Interviewer: The target is a DUF305 domain-containing protein from Alphaproteobacteria, possibly just one domain of it, and the binder is a nanobody.

The target sequence is: MFVGTGLSVAQADSKCAMDMNHMSHAAHMSPFTQSYMKAMCDMMEDMDKYPMNGDASHDFAASMIPHHKAAVDMAKTLLKDPKADPALRKMAENIITSQSAEIAELEAYLKAHP

The starting nanobody is: QVQLQESGGGLVQAGGSLRLSCAASGSISRIVLTGWYRQAPGKQRELLASISSEGRTNYADSVKDRFTISRDNAKNTVYLQINSLKPEDTAVYYCNSLVPSPNVDDSDYWGQGTQVTVSS

Modelled complex:
């Protein structure tokens, strides 16, 4: 039945968004806020791409890659706001550069230590 | 829309230098950050340097002593000076620009890349 398929898709999106809204309680859903929440939801889904095996160094790399990717996405989102606070713009620029470089290092670590 | 055109790549001897250019055209008035990346065959794309519209620069530690990013606002062009080149610097070099948008789903703009090949 087509109705069940459509509800399943909407339910999946709503569940992640509702979990984040539940933790925030009073969030206004501006396009920037929605993008931050999407980045955090994408991070949780991306953790499946980097399974953990119990080794501390491996699991550090596996968990930090999706965290860094989300941080870079959120920093880019902030820079898309012309009204962004100047000090936060500077912080976002630093995050993009430093954490993108670390993602490459962490991915190389995982490739060398399967 | 923004179009980015890299130039300045080529074949160079180890120890040499190149200046890469990233010329921006189109709806460029609001570019807020431009970065230079590289990708060697079989490796991940890596960020080397970035420059903001206010002139702040950031560098990856691996290149900060040899590479310099700069911008000419009148020409809407960002440069990457790459000095003391080594064979391991051989890669395709890309520029990327971030542009503010009311639709926050818009992605970055990428150039097509310019090849740098360093021979011994």
């Amino acid at each position: 039945m087509f109705v069940g398929t459509g509800l399943s898709v909407a339910q999946a999106d709503s569940k992640c968004a509702m979990d984040m809204n539940h933790m925030s309680h009073a969030a206004h859903m501006s396009p920037f806020t929605q993008s931050y929440m999407k980045a955090m939801c994408d991070m949780m889904e991306d953790m499946d791409k980097y399974p953990m095996n119990g080794d501390a160094s491996h699991d550090f790399a596996a968990s930090m890659i999706p965290h860094h990717k989300a941080a870079v996405d959120m920093a880019k989102t902030l820079l898309k706001d012309p009204k962004a606070d100047p000090a936060l713009r500077k912080m976002a620029e630093n995050i993009i550069t430093s954490q993108s470089a670390e993602i490459a290092e962490l991915e190389a670590y995982l490739k060398a230590h399967p | 829309q923004v179009q980015l055109q890299e130039s300045g790549g080529g074949l160079v001897q180890a120890g040499g230098s190149l200046r890469l250019s990233c010329a921006a055209s189109g709806s460029i008035s609001r570019i807020v950050l431009t970065g230079w990346y590289r990708q060697a065959p079989g490796k991940q794309r890596e960020l080397l340097a970035s420059i903001s519209s206010e002139g702040r620069t950031n560098y990856a530690d691996s290149v900060k002593d040899r590479f310099t990013i700069s911008r000419d606002n009148a020409k809407n062009t960002v440069y990457l000076q790459i000095n003391s080149l080594k064979p391991e610097d051989t890669a395709v070099y890309y520029c990327n620009s971030l542009v503010p948008s009311p639709n926050v789903d818009d992605s970055d703009y990428w150039g097509q890349g310019t090849q740098v090949t360093v021979s011994s």

What is the site like?

Designer: It is mostly helical, with hydrophobic side chains such as Leu79 and Ile96 among charged ones such as Lys76, Lys80 and Glu93. Numbering is sequential along each chain, with no antibody scheme. All structures and outcomes here are inferred from computed models, and none is measured. Each trial is compared with the parent sequence, the best design up to that point.

Interviewer: Take R56I/V99Q. The binder's Arg56, in CDR2, forms a salt bridge with the target's Glu93, rests on Lys90 and lies near the like-charged Arg89. Val99, in CDR3, grazes Lys80. Where does this variant stand relative to the parent sequence?

Designer: Behind it in predicted binding, with no reliable placement on the target. Isoleucine cannot form the salt bridge, which may explain the drop, but Gln99 could also contribute.

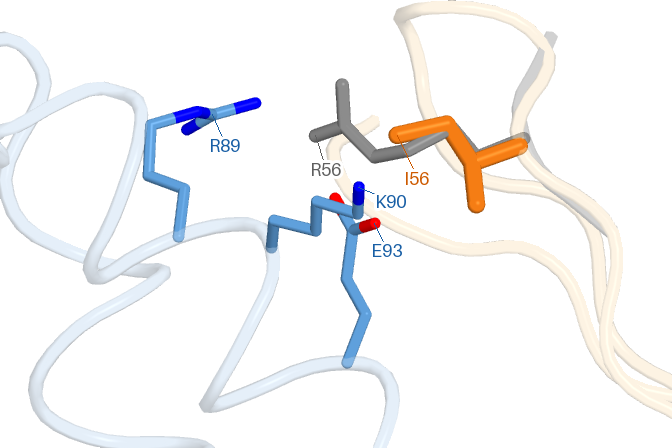
R56I is overlaid on the parent's pose, with the old side chain gray, the new one orange and target Arg89, Lys90 and Glu93 blue. These views use one predicted model apiece and draw its polar contacts as dashes; the text counts only contacts that most of the models share.

Interviewer: The binder's Leu33, in CDR1, packs against target Ile96. Does L33A push affinity up or down?

Designer: Down, by prediction, and the binding mode becomes uncertain. The small alanine may leave a gap, either against the target or among the nanobody's own side chains.

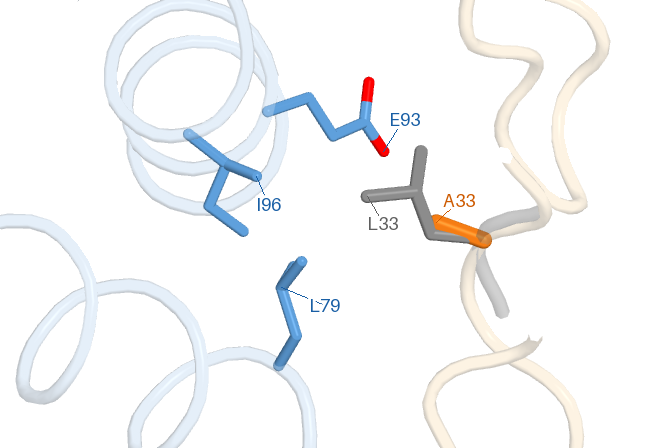
L33A is overlaid on the parent's pose beside target Leu79, Glu93 and Ile96.

Interviewer: In the binder's CDR3, Leu98 nestles against target Lys76, Leu79 and Lys80, and Asp106 has a backbone hydrogen bond to Lys80. Tell me plainly whether L98N/D106E helps or harms binding.

Designer: It is predicted to harm it, leaving no dependable pose. Leu79 and the carbon stems of the lysines offer a greasy surface that probably suits polar asparagine poorly, though Glu106 may share the blame.

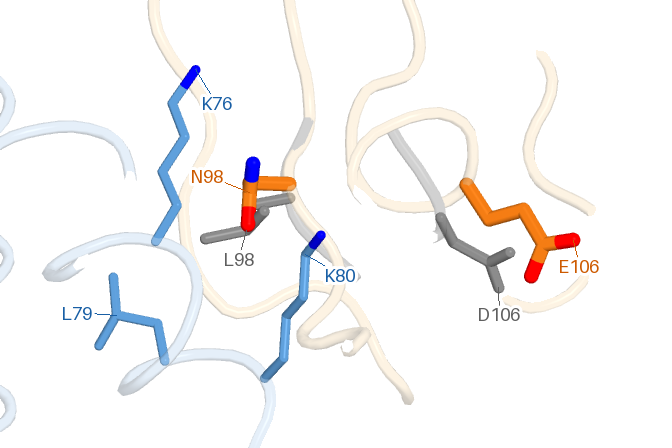
L98N/D106E is overlaid on the parent's pose near target Lys76, Leu79 and Lys80.

Interviewer: Would L98F alone, facing that same patch, be a gain or a loss?

Designer: A predicted loss, with no convincing complex. Phenylalanine is hydrophobic too, so I infer that shape matters: a broad, rigid ring may not fit where branched leucine does.

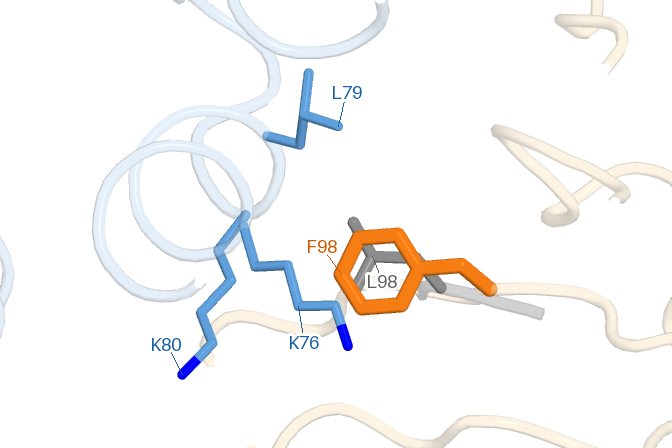
L98F is shown with target Lys76, Leu79 and Lys80.

Interviewer: In CDR2, the binder's Ser50 hydrogen-bonds to target Thr97. Its Asn58 hydrogen-bonds to Asn94 and packs against both Asn94 and Thr97. Where does S50L/N58R stand?

Designer: About level in predicted binding, so the parent sequence stays. Leu50 meets Ile96, while the binder's Leu33 loses that contact. Arg58 hydrogen-bonds to the backbone of Lys90 and lies along Glu93, Asn94 and Thr97. The new contacts may simply offset the old.

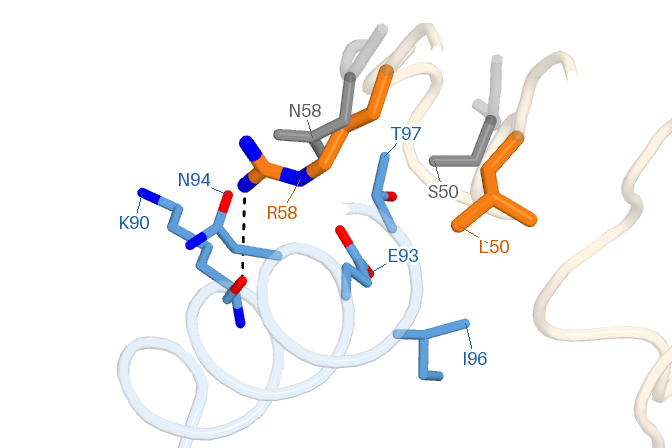
S50L/N58R is shown with target Lys90, Glu93, Asn94, Ile96 and Thr97.

Interviewer: The binder's Asp108, in CDR3, makes a salt bridge with target Lys76. Which way does D108Y move affinity?

Designer: Down, the model suggests, and it cannot settle on a pose. Tyrosine has no negative charge to pair with the lysine, which is the likely cost.

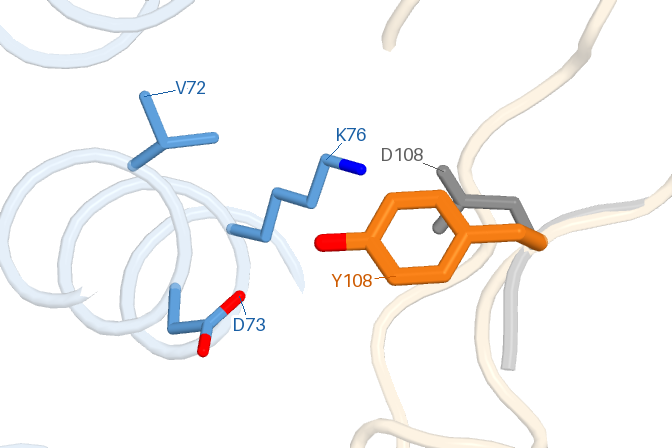
D108Y is overlaid on the parent's pose near target Val72, Asp73 and Lys76.

Interviewer: R56K/D108W alters the binder residues that pair with target Glu93 and Lys76, respectively. Does it help or harm?

Designer: It harms predicted binding, and the placement is unreliable. Lysine keeps the positive charge, but tryptophan, like tyrosine, removes the negative one. That could be enough, so Lys56 cannot be judged separately.

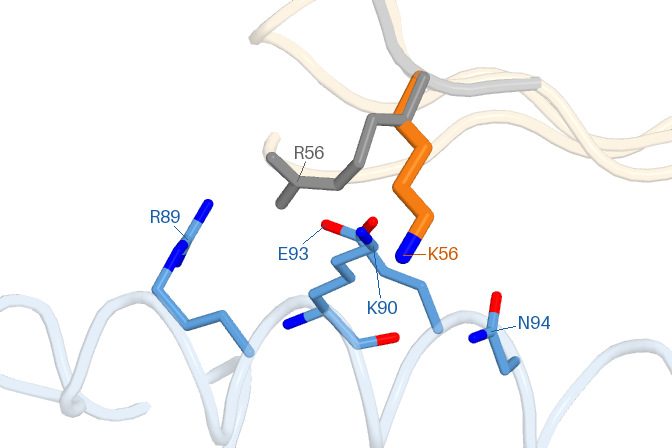
R56K is overlaid on the parent's pose beside target Arg89, Lys90, Glu93 and Asn94.

Interviewer: L98Y replaces the binder leucine lying against target Lys76, Leu79 and Lys80. Gain or loss?

Designer: A computed loss, without a trustworthy pose. As with phenylalanine, the ring is probably awkward here, and the added hydroxyl offers no evident rescue.

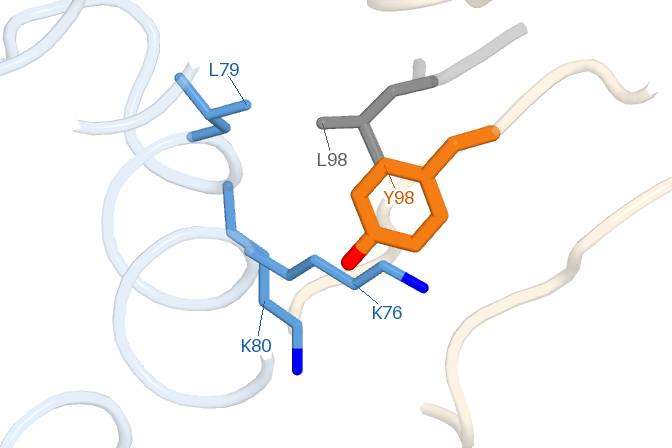
L98Y is shown with target Lys76, Leu79 and Lys80.

Interviewer: Now S50V/P100A. The binder's Ser50 has its hydrogen bond to target Thr97, and Pro100, in CDR3, leans on Lys80. How does this compare with the parent sequence?

Designer: Far ahead in predicted binding, and it becomes the parent sequence. Yet Val50 only brushes Thr97, and Ala100 only brushes Lys80. The binder also loses Leu33's contact with target Ile96, Gly42's backbone hydrogen bond to Lys111 and Gln44's packing on Glu107.

The contacts don't explain the gain. Removing proline may let CDR3 settle differently, or valine may pack better within the nanobody, but neither substitution can take the credit alone.

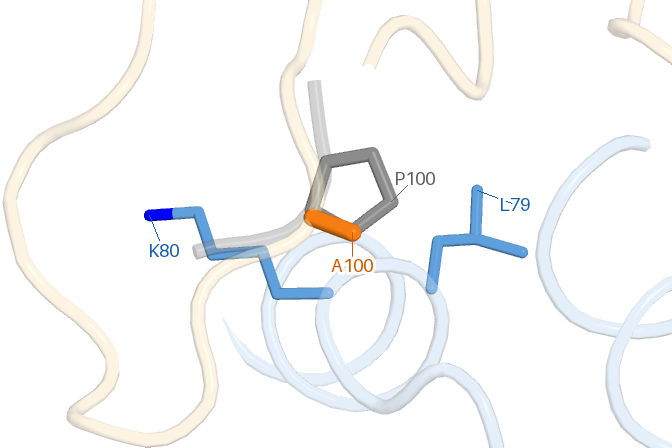
P100A is shown with target Leu79 and Lys80.

Interviewer: The binder's Ser107, in CDR3, makes only glancing contact with target Lys80. Does S107D send affinity up or down?

Designer: Up, by prediction, so the parent sequence now carries S50V/P100A/S107D. Asp107 has no steady contact with the target, but the binder's Ser101 gains packing against Lys80, and Asp106 gains a backbone hydrogen bond to it. The effect may be indirect, through the loop's shape or extra negative charge near the target's lysines.

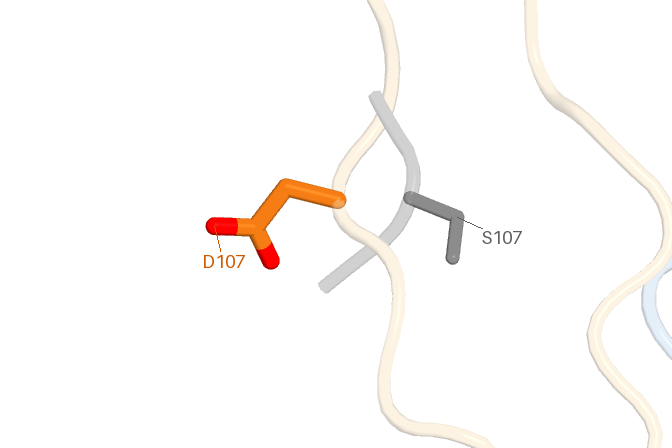
S107D is shown, with no target residue close enough to be drawn.

Interviewer: In this parent sequence, Leu98 still sits against target Lys76, Leu79 and Lys80. Does L98Y help or harm here?

Designer: It harms predicted binding greatly, and no credible pose emerges. Tyrosine fares poorly in both backgrounds, which suggests a local problem of fit.

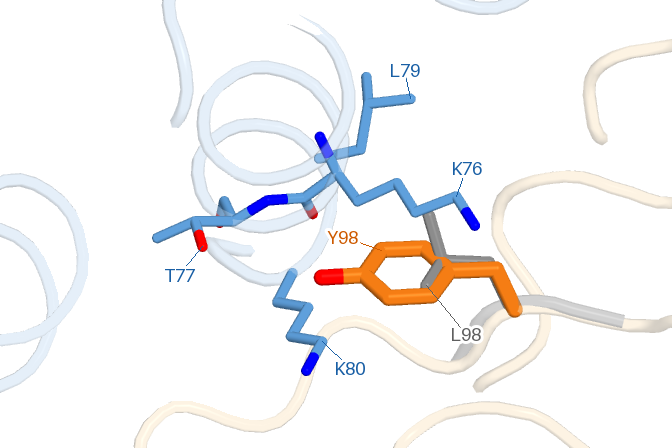
L98Y is overlaid on the parent's pose near target Lys76, Thr77, Leu79 and Lys80.

Interviewer: The binder's Asn58 now packs against target Thr97. Its Ser101 packs against Lys80 and shares a backbone-to-backbone hydrogen bond with it. Would N58P/S101R be a gain or a loss?

Designer: A large predicted loss. Pro58 touches Glu93 and Thr97, and Arg101 keeps the backbone bond but loses the packing. Elsewhere, the binder's Ser52 gains contact with Glu93, and Val104 a backbone hydrogen bond to Lys80, so added contacts are no guarantee. Proline may strain the strand, or arginine may be unwelcome near positive Lys80.

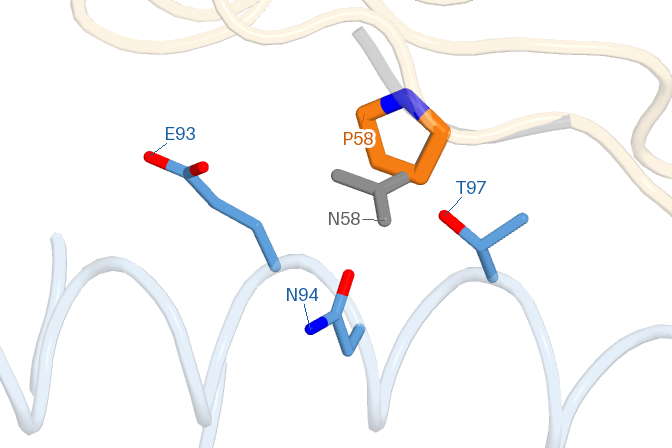
N58P is shown with target Glu93, Asn94 and Thr97.

Interviewer: Consider R56Q/V104M. The binder's Arg56 bridges to target Glu93, beside Lys90 and Arg89, and Val104, in CDR3, rests on Pro31 and Phe32. Where does it stand?

Designer: Far behind in modelled binding. Gln56 hydrogen-bonds to Asn94 instead, and Met104 keeps valine's partners while reaching Thr77 and Lys80. The binder's Glu54 also stops crowding the like-charged Glu93. Losing the salt bridge plausibly outweighs all that, although the longer methionine could itself disturb CDR3.

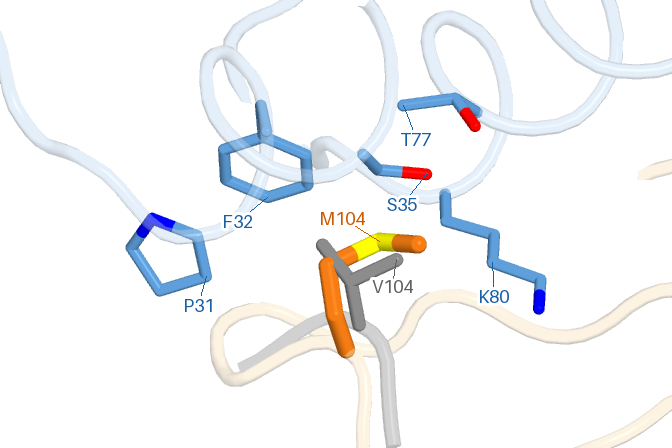
V104M is shown with target Pro31, Phe32, Ser35, Thr77 and Lys80.

Interviewer: The binder's Ser52, in CDR2, just skims target Glu93. Does S52T raise or lower affinity?

Designer: It lowers predicted affinity. Thr52 packs against Glu93, and the binder's Glu54 is no longer close to that acid, but Arg56 now sits near the positive Lys90. The extra methyl group may nudge CDR2 into a less favorable arrangement of charges.

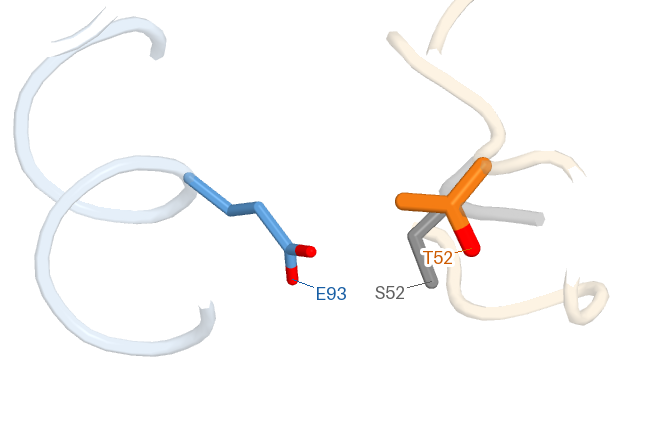
S52T is shown with target Glu93.

Interviewer: L98K changes the binder's contact with target Lys76, Leu79 and Lys80. Helpful or harmful?

Designer: Very harmful to predicted binding, with no well-defined complex. It would put a positive charge between two lysines and give up leucine's compact hydrophobic surface, and both probably count against it.

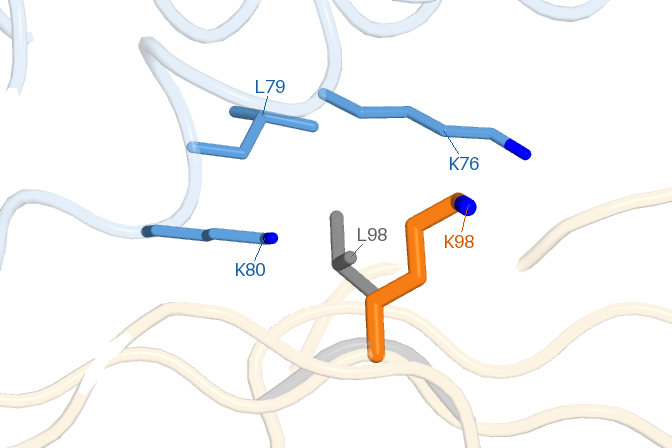
L98K is overlaid on the parent's pose beside target Lys76, Leu79 and Lys80.

Interviewer: The binder's Asn58 lies against target Thr97, and Ala100 lightly touches Lys80 and Pro82. Is N58I/A100L a gain or a loss?

Designer: A large loss is predicted, and the pose is uncertain. Isoleucine may suit the polar surroundings poorly, or leucine may crowd CDR3. The pair doesn't tell us which.

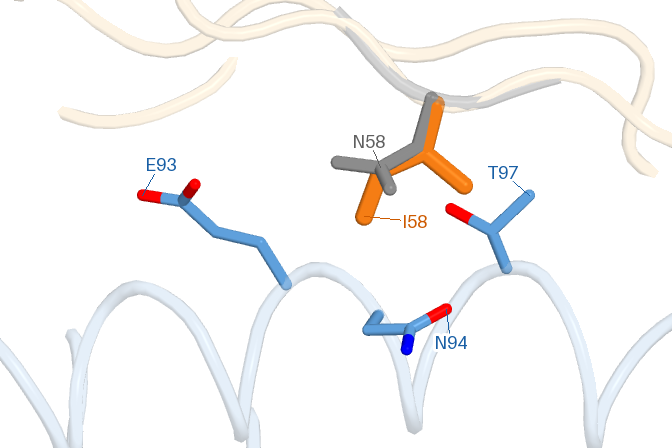
N58I is overlaid on the parent's pose near target Glu93, Asn94 and Thr97.

Interviewer: The binder's Val50 grazes target Thr97, and Pro102, in CDR3, packs against Pro82 in a target loop. Where does V50S/P102Y stand?

Designer: Far behind in predicted binding, with no secure placement. Restoring serine may undo part of the earlier gain, while tyrosine may spoil the loop's turn against Pro82. Since both change together, Val50's own worth stays unresolved.

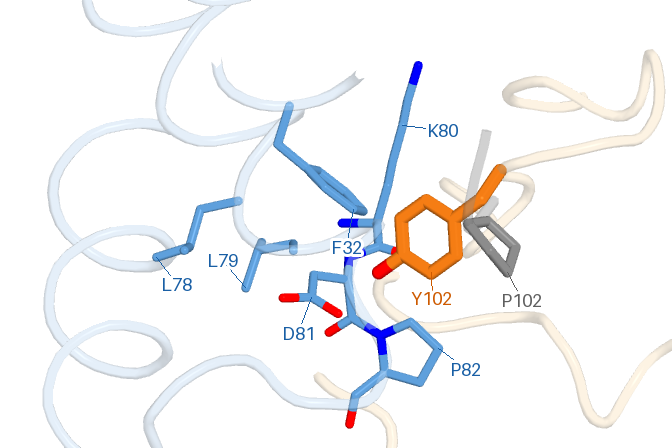
P102Y is overlaid on the parent's pose near target Phe32 and the stretch from Leu78 to Pro82.

Interviewer: Which design is best overall?

Designer: The one carrying S50V/P100A/S107D. Its predicted binding is far better than the starting nanobody's, and its interface is modelled with confidence.

Its sequence is: QVQLQESGGGLVQAGGSLRLSCAASGSISRIVLTGWYRQAPGKQRELLAVISSEGRTNYADSVKDRFTISRDNAKNTVYLQINSLKPEDTAVYYCNSLVASPNVDDDDYWGQGTQVTVSS

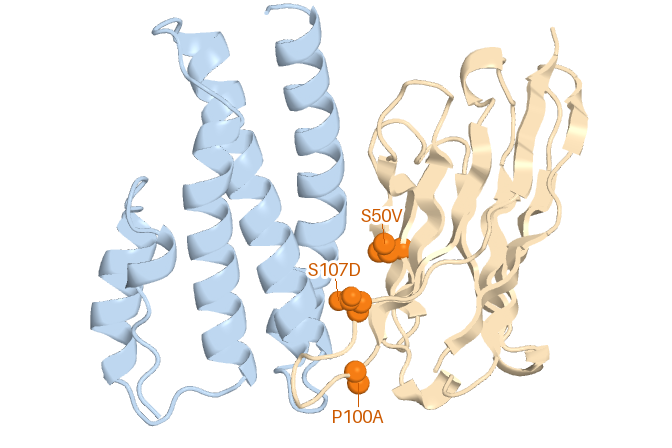
The whole complex is shown with the target pale blue, the binder pale orange and the side chains changed from the start as orange spheres.

Interviewer: What does this target want from a binder?

Designer: The predictions favor a CDR3 fitted around the target's Lys76, Leu79 and Lys80. The clearest preference is for branched, hydrophobic Leu98, with negative Asp108 pairing with Lys76. The binder's Ser101 and Asp106 hold Lys80 through backbone hydrogen bonds, while compact Pro102 and Val104 cover Pro82 and the Pro31 and Phe32 patch, respectively. Val32, in CDR1, adds packing on Leu79.

In CDR2, they favor positive Arg56 opposite target Glu93, although every substitution there comes with a second change. The binder's Glu54 pairs with Arg89, and Asn58 rests on Thr97. From the framework, Leu47 covers target Ile96, Thr97 and Ser100, and Gln44 hydrogen-bonds to Glu107. Val50 and Ala100 together, and Asp107, are favored despite little direct contact.

In the binder, the predictions argue against rings or a positive charge at 98, aromatics in place of Asp108, shrinking Leu33 to alanine and enlarging Ser52 to threonine. They favor preserving the fit and the charge pairs over simply adding contacts.